# Nanobody design against a Hanseniaspora inhibitor I9 domain-containing protein

Target, the inhibitor I9 domain-containing protein: MSFAANDFKTILLTFKDSSAAETFKKQASKLNGEIVHEYSLIKGLAVKVPKSLNLDSLKDNKDHGIVHVEEDQEVKTST

Starting binder, a nanobody (VHH): QVQLVESGGGLVQPGGSLRLSCAASGISISGQDMGWYRQAPGKQRELVARSDLGGYAEYADSVKGRFTISRDNDKSTVYLQMNSLKPEDTAVYYCNIIIIYRRGFRLEESWGQGTQVTVSS

The predicted pose of the binder on its target:
């Protein structure tokens, strides 16, 4: 790997059901993705993916069952 | 630091309506998973309604069609509209937040102190 650490981004995915999340987890490597978190309290995964990954295409693929996609950002606090 | 304050509980006749509010302080609720649970005396706490961070709502079968969860991100408040109330809805209602920290997407859970809802003639 010749890429610097900032060539990757972490995204949060939420799913319509737990089955969709499990299926996506099994296929994450095809997107050059690494599962960072597998959540028990929500139907979601945090996945480290290449910055080049097109998130709109990911959301548009109905076979994934994804209902929310969000990129990692700096920590936000409520005032 | 994060505090949840429920309000809107009270005594209501069967068939009546109440609107519960849960105001969050110390955090914006935008992008967080929030929900309502209830616990009647001698019973286990049970899910009533959840609103996930994508805006999708989940309801217990016993309340579907009667209860609606909603939120106002600008006011950091989540609501539970309860219609067609029945005596079996009598319980302490608790607000819950699952806080998603965007640095690393870590989760923390917090609960309110609860508000009493009593459905009785």
């Amino acid at each position: 790997m010749s890429f610097a650490a900032n060539d990757f981004k972490t995204i949060l995915l939420t799913f319509k059901d737990s089955s969709a999340a499990e299926t996506f987890k099994k296929q994450a490597s095809k997107l050059n993705g690494e599962i960072v978190h597998e959540y028990s309290l929500i139907k979601g995964l945090a996945v480290k993916v290449p910055k080049s990954l097109n998130l709109d295409s990911l959301k548009d693929n109905k076979d994934h069952g994804i209902v929310h996609v969000e990129e990692d950002q700096e920590v936000k606090t409520s005032t | 630091q994060v505090q949840l304050v429920e309000s809107g509980g009270g005594l209501v006749q069967p068939g009546g309506s109440l609107r519960l509010s849960c105001a969050a302080s110390g955090i914006s609720i935008s992008g967080q998973d929030m929900g309502w649970y209830r616990q009647a005396p001698g019973k286990q706490r049970e899910l009533v309604a959840r609103s996930d961070l994508g805006g999708y709502a989940e309801y217990a079968d016993s309340v579907k069609g009667r209860f609606t969860i909603s939120r106002d991100n600008d006011k950091s408040t989540v609501y539970l509209q309860m219609n067609s109330l029945k005596p079996e809805d009598t319980a302490v209602y608790y607000c819950n937040i699952i806080i998603i920290y965007r640095r690393g997407f870590r989760l923390e859970e917090s609960w309110g102190q609860g508000t009493q809802v009593t459905v009785s003639s």

The site on the target spans strand residues T10, I11, L12, T14, H37, Y39, A46, V67, H68, E70 and E71, and loop residues K16, L41, I42, K43, D72, Q73 and V75. All structures and binding effects described here are computed predictions, not measurements. Residues are numbered sequentially along each chain, without an antibody scheme. Mutations are always in the binder, and each mutant is compared with the parent sequence, the best design up to that point.

1. G26E + D33I leaves predicted binding about the same. CDR1 gains an acid at one position and trades an acid for a hydrophobic side chain at another. Neither this mutant nor the starting nanobody has a reliable modelled position on the target, so contacts cannot be compared.

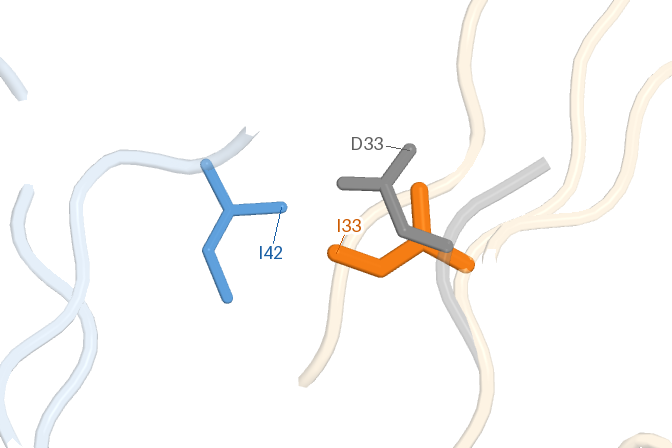
D33I with target I42, showing the old side chain in gray, the new one in orange and the target in blue. In every panel, a dashed line is a polar contact in that particular model; some don't hold up in repeat predictions, and the text doesn't count them.

2. G26R + S28G has no appreciable predicted effect. It adds a positive charge to CDR1 and moves a flexible glycine along the loop, and the binding mode remains undefined.

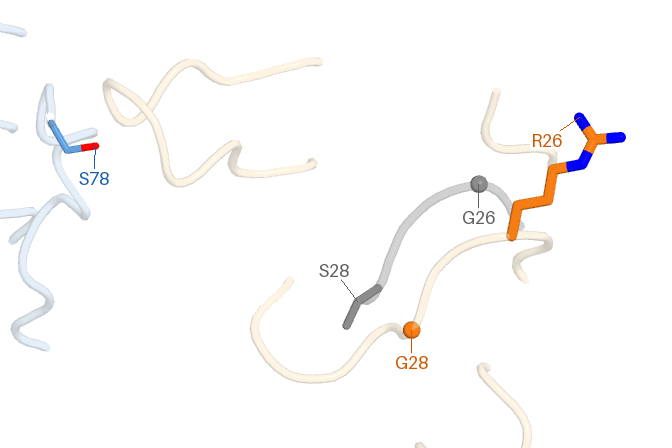
G26R + S28G with target S78.

3. G26S + L107Y is a poorer predicted binder. CDR1 loses a glycine and CDR3 gains an aromatic ring, but without a dependable complex the loss cannot be traced to either.

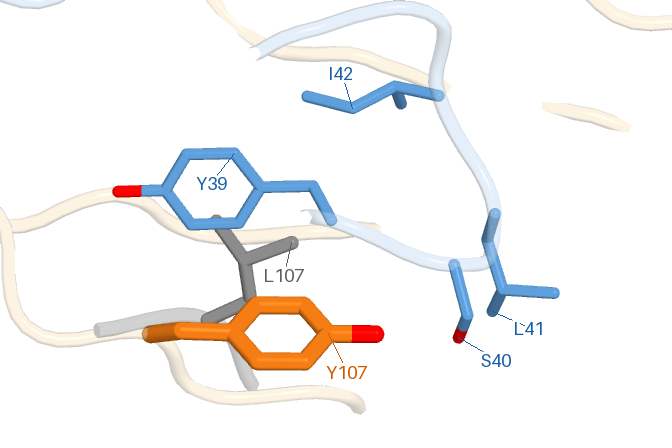
L107Y with target Y39, S40, L41 and I42.

4. A57T + I98V is predicted to bind about as well as the parent sequence. A CDR2 side chain grows a little and a CDR3 side chain shrinks, while the nanobody's placement stays uncertain.

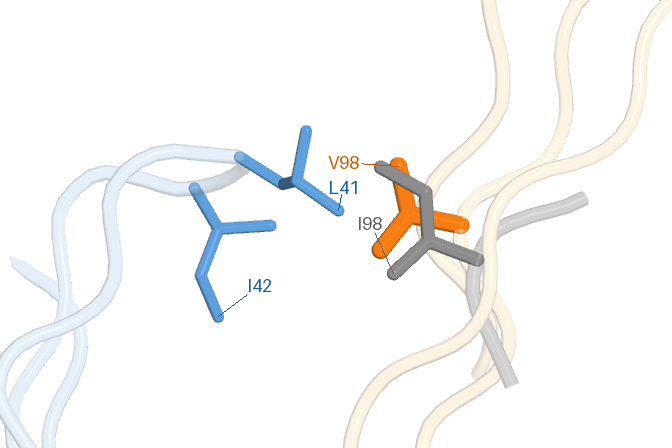
I98V with target L41 and I42.

5. With I98Y, predicted binding is weaker. A bulky phenol may suit this CDR3 position less than a branched aliphatic group, though there are no trustworthy contacts to show why.

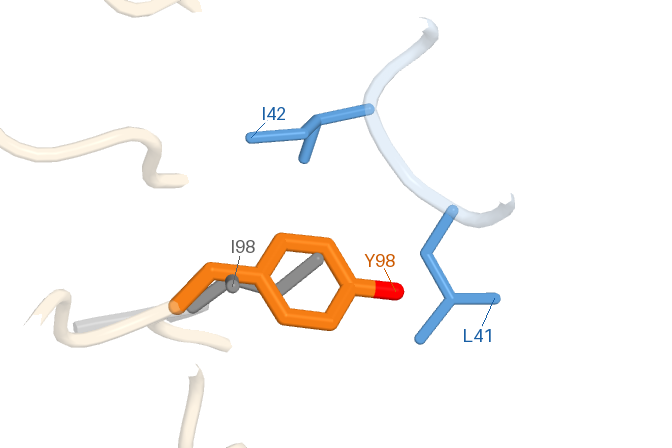
I98Y with target L41 and I42.

6. For D33Y + D52L, the predicted effect is negative. Acids in CDR1 and CDR2 give way to larger, uncharged residues, again with no settled complex to explain the result. The starting nanobody remains the parent sequence.

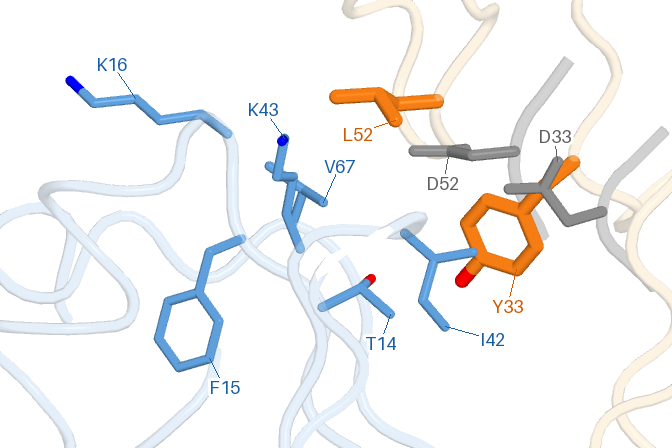
D33Y + D52L with target T14, K16, I42, K43 and V67.

7. Y56L + A57T is a better predicted binder and becomes the parent sequence. The nanobody now takes a defined position, with its CDR2 residue L56 against target K16 and V67, while its T57 makes no consistent contact. Leucine plausibly suits the valine and the hydrocarbon stem of the lysine, but neither mutation is tested alone, so the gain belongs to the pair.

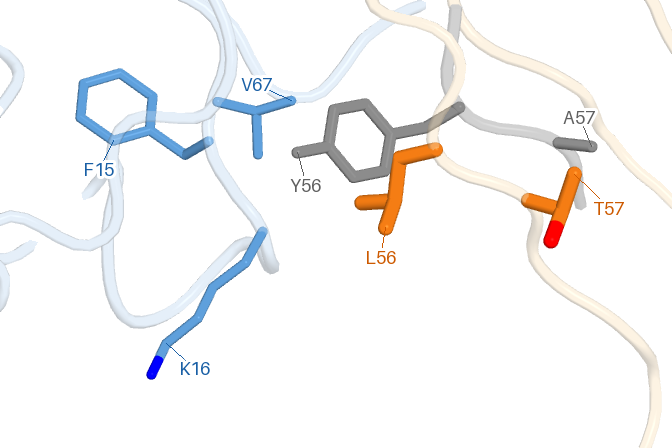
Y56L + A57T with target F15, K16 and V67.

8. R103P is predicted to bind much more tightly and is carried forward. In CDR3, the arginine rests on target V75, whereas the proline meets both Q73 and V75. Neighbouring binder R102 loses its packing against target E70, although the two are salt-bridged in the mutant. Proline restricts the backbone, so it may hold the loop in a shape that fits the site.

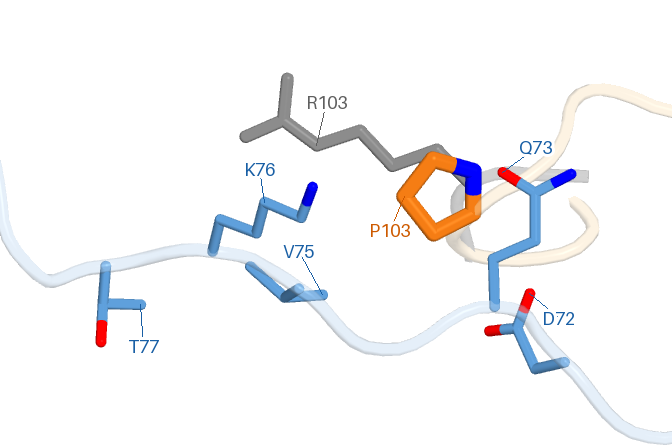
R103P with target D72, Q73, V75, K76 and T77.

9. R102Y weakens predicted binding. The tyrosine still touches target Q73, but replaces the salt bridge to target E70 with a hydrogen bond and packing. Elsewhere, binder L107 gains target L41, binder D33 leaves target I42, and binder L53 and I100 leave target L12. Both the lost charge pair and these shifts may contribute.

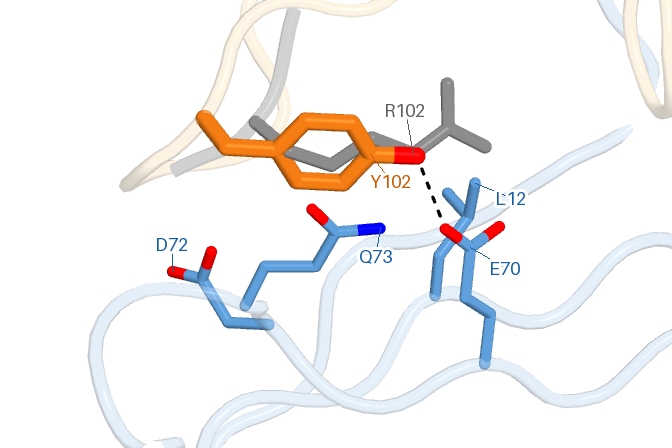
R102Y with target L12, E70, D72 and Q73.

10. G54L is a far poorer predicted binder. The CDR2 glycine only grazes target V67 and H68. Leucine lies against H68, but binder L53 loses target L12, binder L56 loses target V67, and the salt bridge from binder E58 to target K43 breaks. A large side chain here probably displaces or reshapes the loop.

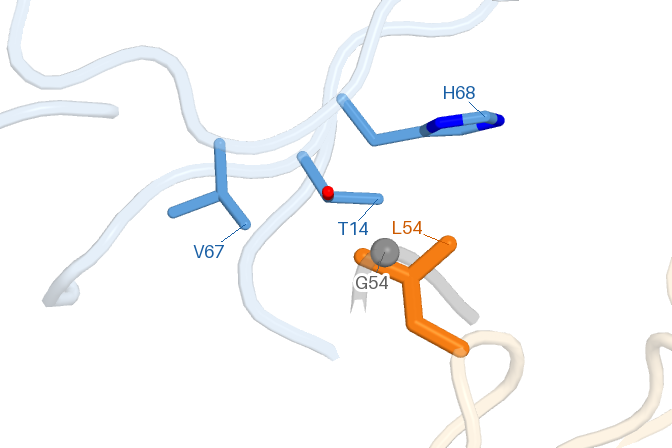
G54L with target T14, V67 and H68.

11. The predicted effect of I98Y + L107Y is strongly negative. Binder Y98 keeps the isoleucine's contacts with target L41 and I42, and adds packing against Y39 and hydrogen bonds to S40. Binder Y107 keeps target Y39 but loses I42, and the backbone of binder F105 gains a hydrogen bond to target H37. These mostly added contacts do not explain the drop. The patch may prefer compact aliphatic side chains, though the mutations are not separated in this background.

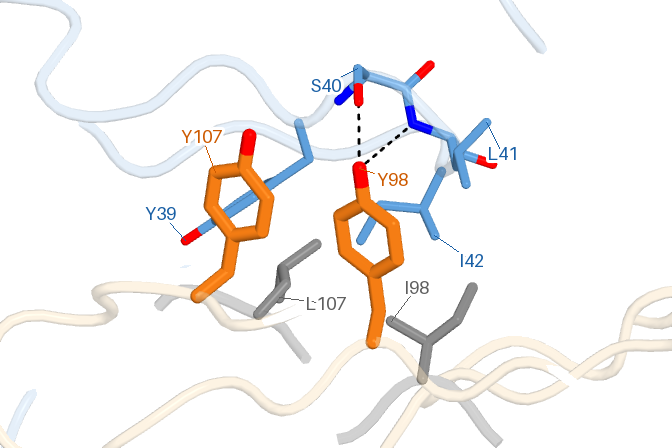
I98Y + L107Y with target Y39, S40, L41 and I42.

12. With D52E + L107I, predicted binding is stronger, and both mutations join the parent sequence. Binder D52 only brushes target T14 and V67, while the longer glutamate forms a salt bridge with target K43. Binder I107 stays on target Y39 and exchanges I42 for L41, and binder L53 loses target L12. The gain could come from the charge pair, the altered hydrophobic fit or both.

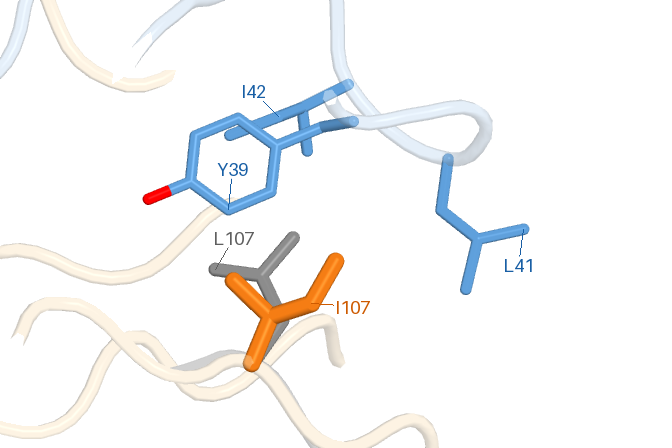
L107I with target Y39, L41 and I42.

13. Q32N + D33V makes little difference to predicted binding. Binder position 32 has no lasting contact with either side chain, and V33 sits against target I42 as the aspartate does. Binder R50 gains a hydrogen bond to the backbone of target L41, while binder L56 loses target V67.

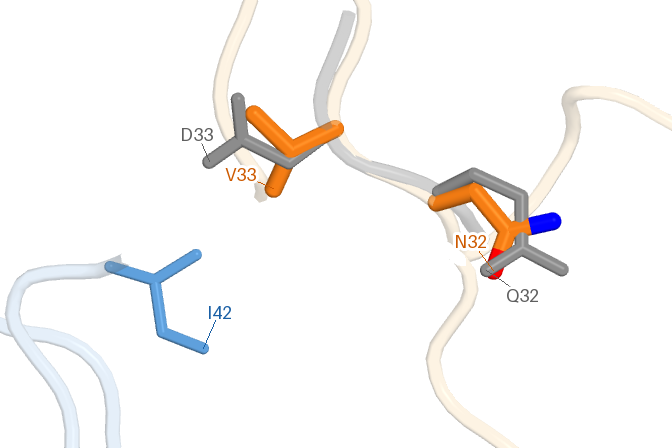
Q32N + D33V with target I42.

14. D33V alone is also neutral for predicted binding, and the parent sequence stands. Contact with target I42 persists, and binder R50 again bonds to the backbone of target L41. The aspartate's charge therefore seems dispensable, and a small hydrophobic replacement brings no evident advantage.

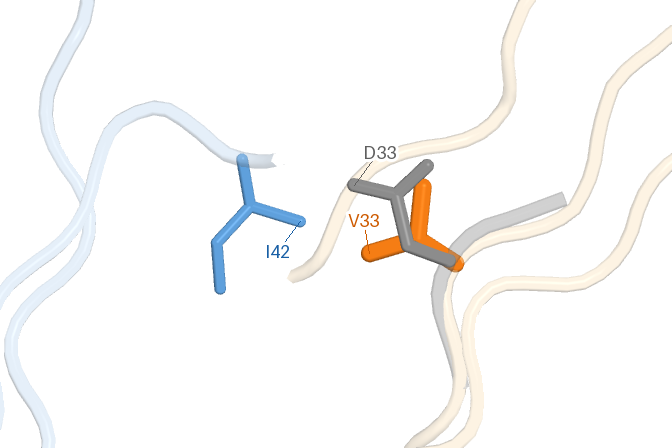
D33V with target I42.

15. F105V is predicted to bind far more weakly. The CDR3 phenylalanine nestles among target T10, I11, L12, A46, E70, E71 and D72, and its backbone hydrogen-bonds to target Y39. With valine, the nanobody can no longer be placed reliably. The ring probably anchors the interface by filling a space across the strands that valine is too small to occupy.

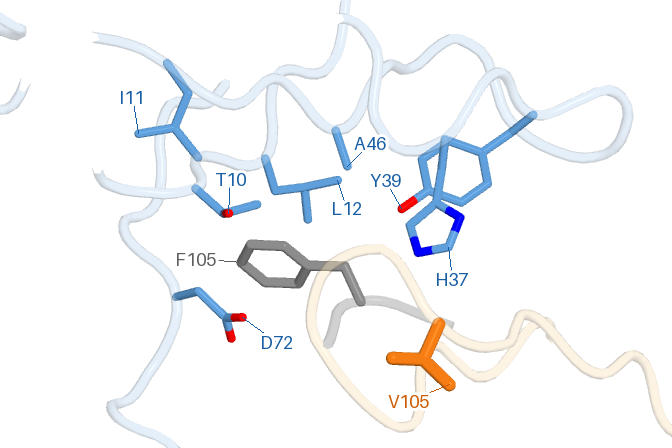
F105V laid onto the parent sequence's pose, with target T10, I11, L12, H37, Y39, A46 and D72.

16. R102L gives much weaker predicted binding. Leucine touches target D72 and Q73 but cannot form the arginine's salt bridge with target E70, and binder P103 loses target Q73. Together with R102Y, this suggests that E70 favors a positive partner, with tyrosine's hydrogen bond perhaps a partial substitute.

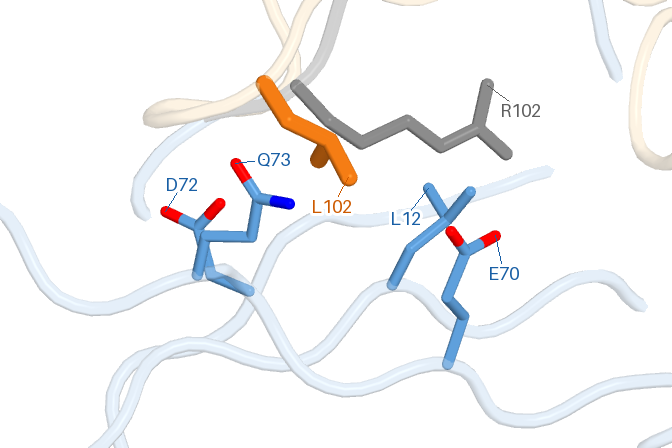
R102L with target L12, E70, D72 and Q73.

17. L56V + E109L leaves predicted binding essentially unchanged and is not kept. Valine preserves the contact between binder position 56 and target V67. Binder E109 lies against target L41, which the new leucine only skims, so extra hydrophobicity there yields no closer packing in this mutant.

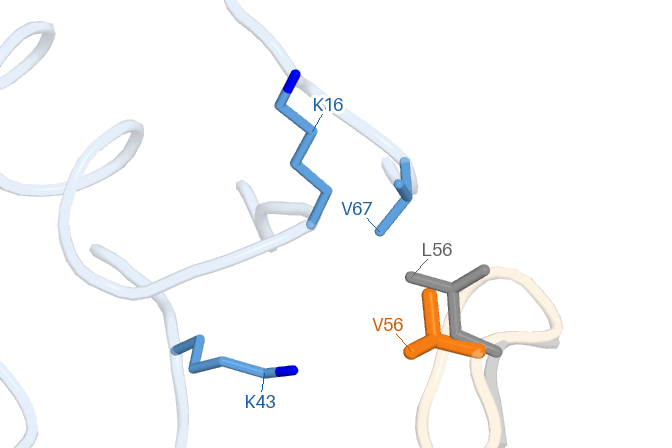
L56V with target K16, K43 and V67.

The best design is mutant 12, which carries D52E + Y56L + A57T + R103P + L107I relative to the start. It is a far better predicted binder than the starting nanobody, and its interface is modelled with confidence.

Final sequence: QVQLVESGGGLVQPGGSLRLSCAASGISISGQDMGWYRQAPGKQRELVARSELGGLTEYADSVKGRFTISRDNDKSTVYLQMNSLKPEDTAVYYCNIIIIYRPGFRIEESWGQGTQVTVSS

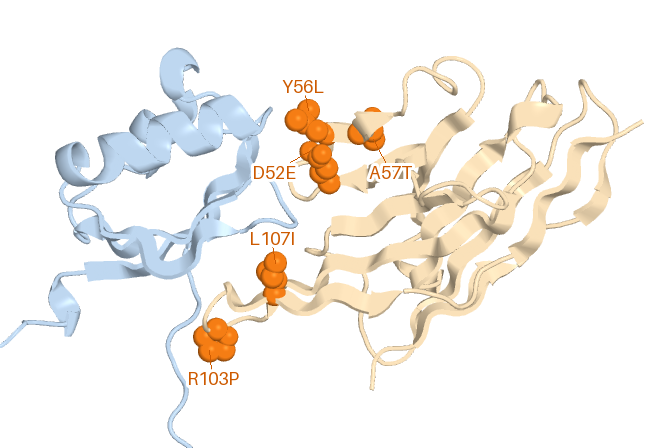
The whole final complex, with the target in pale blue, the binder in pale orange and side chains that differ from the start as orange spheres.

The predictions favor an interface built around CDR3. Binder position 105 calls for a large hydrophobic side chain, here phenylalanine, over the target strands around L12 and A46. Arginine is preferred at binder 102, paired with target E70, and proline at 103, against target Q73 and V75. The backbone of binder G104 adds hydrogen bonds to target H37 and D72. Aliphatic residues cover the nearby hydrophobic surface, with binder I98 and I107 on the patch formed by target Y39, L41 and I42, and binder I100 on target L12.

In CDR2, the favored design has glutamates at 52 and 58 facing target K43, glycine at 54, and a modest aliphatic side chain at 56 against target V67. The gains involving binder positions 52, 56, 57 and 107 all come from paired mutations, so their individual shares are unknown. Binder positions 32, 33 and 109 appear tolerant of the changes tried on the final design. The predictions argue against shrinking binder F105, removing the charge at 102, adding bulk at 54, or placing tyrosines at 98 and 107 together.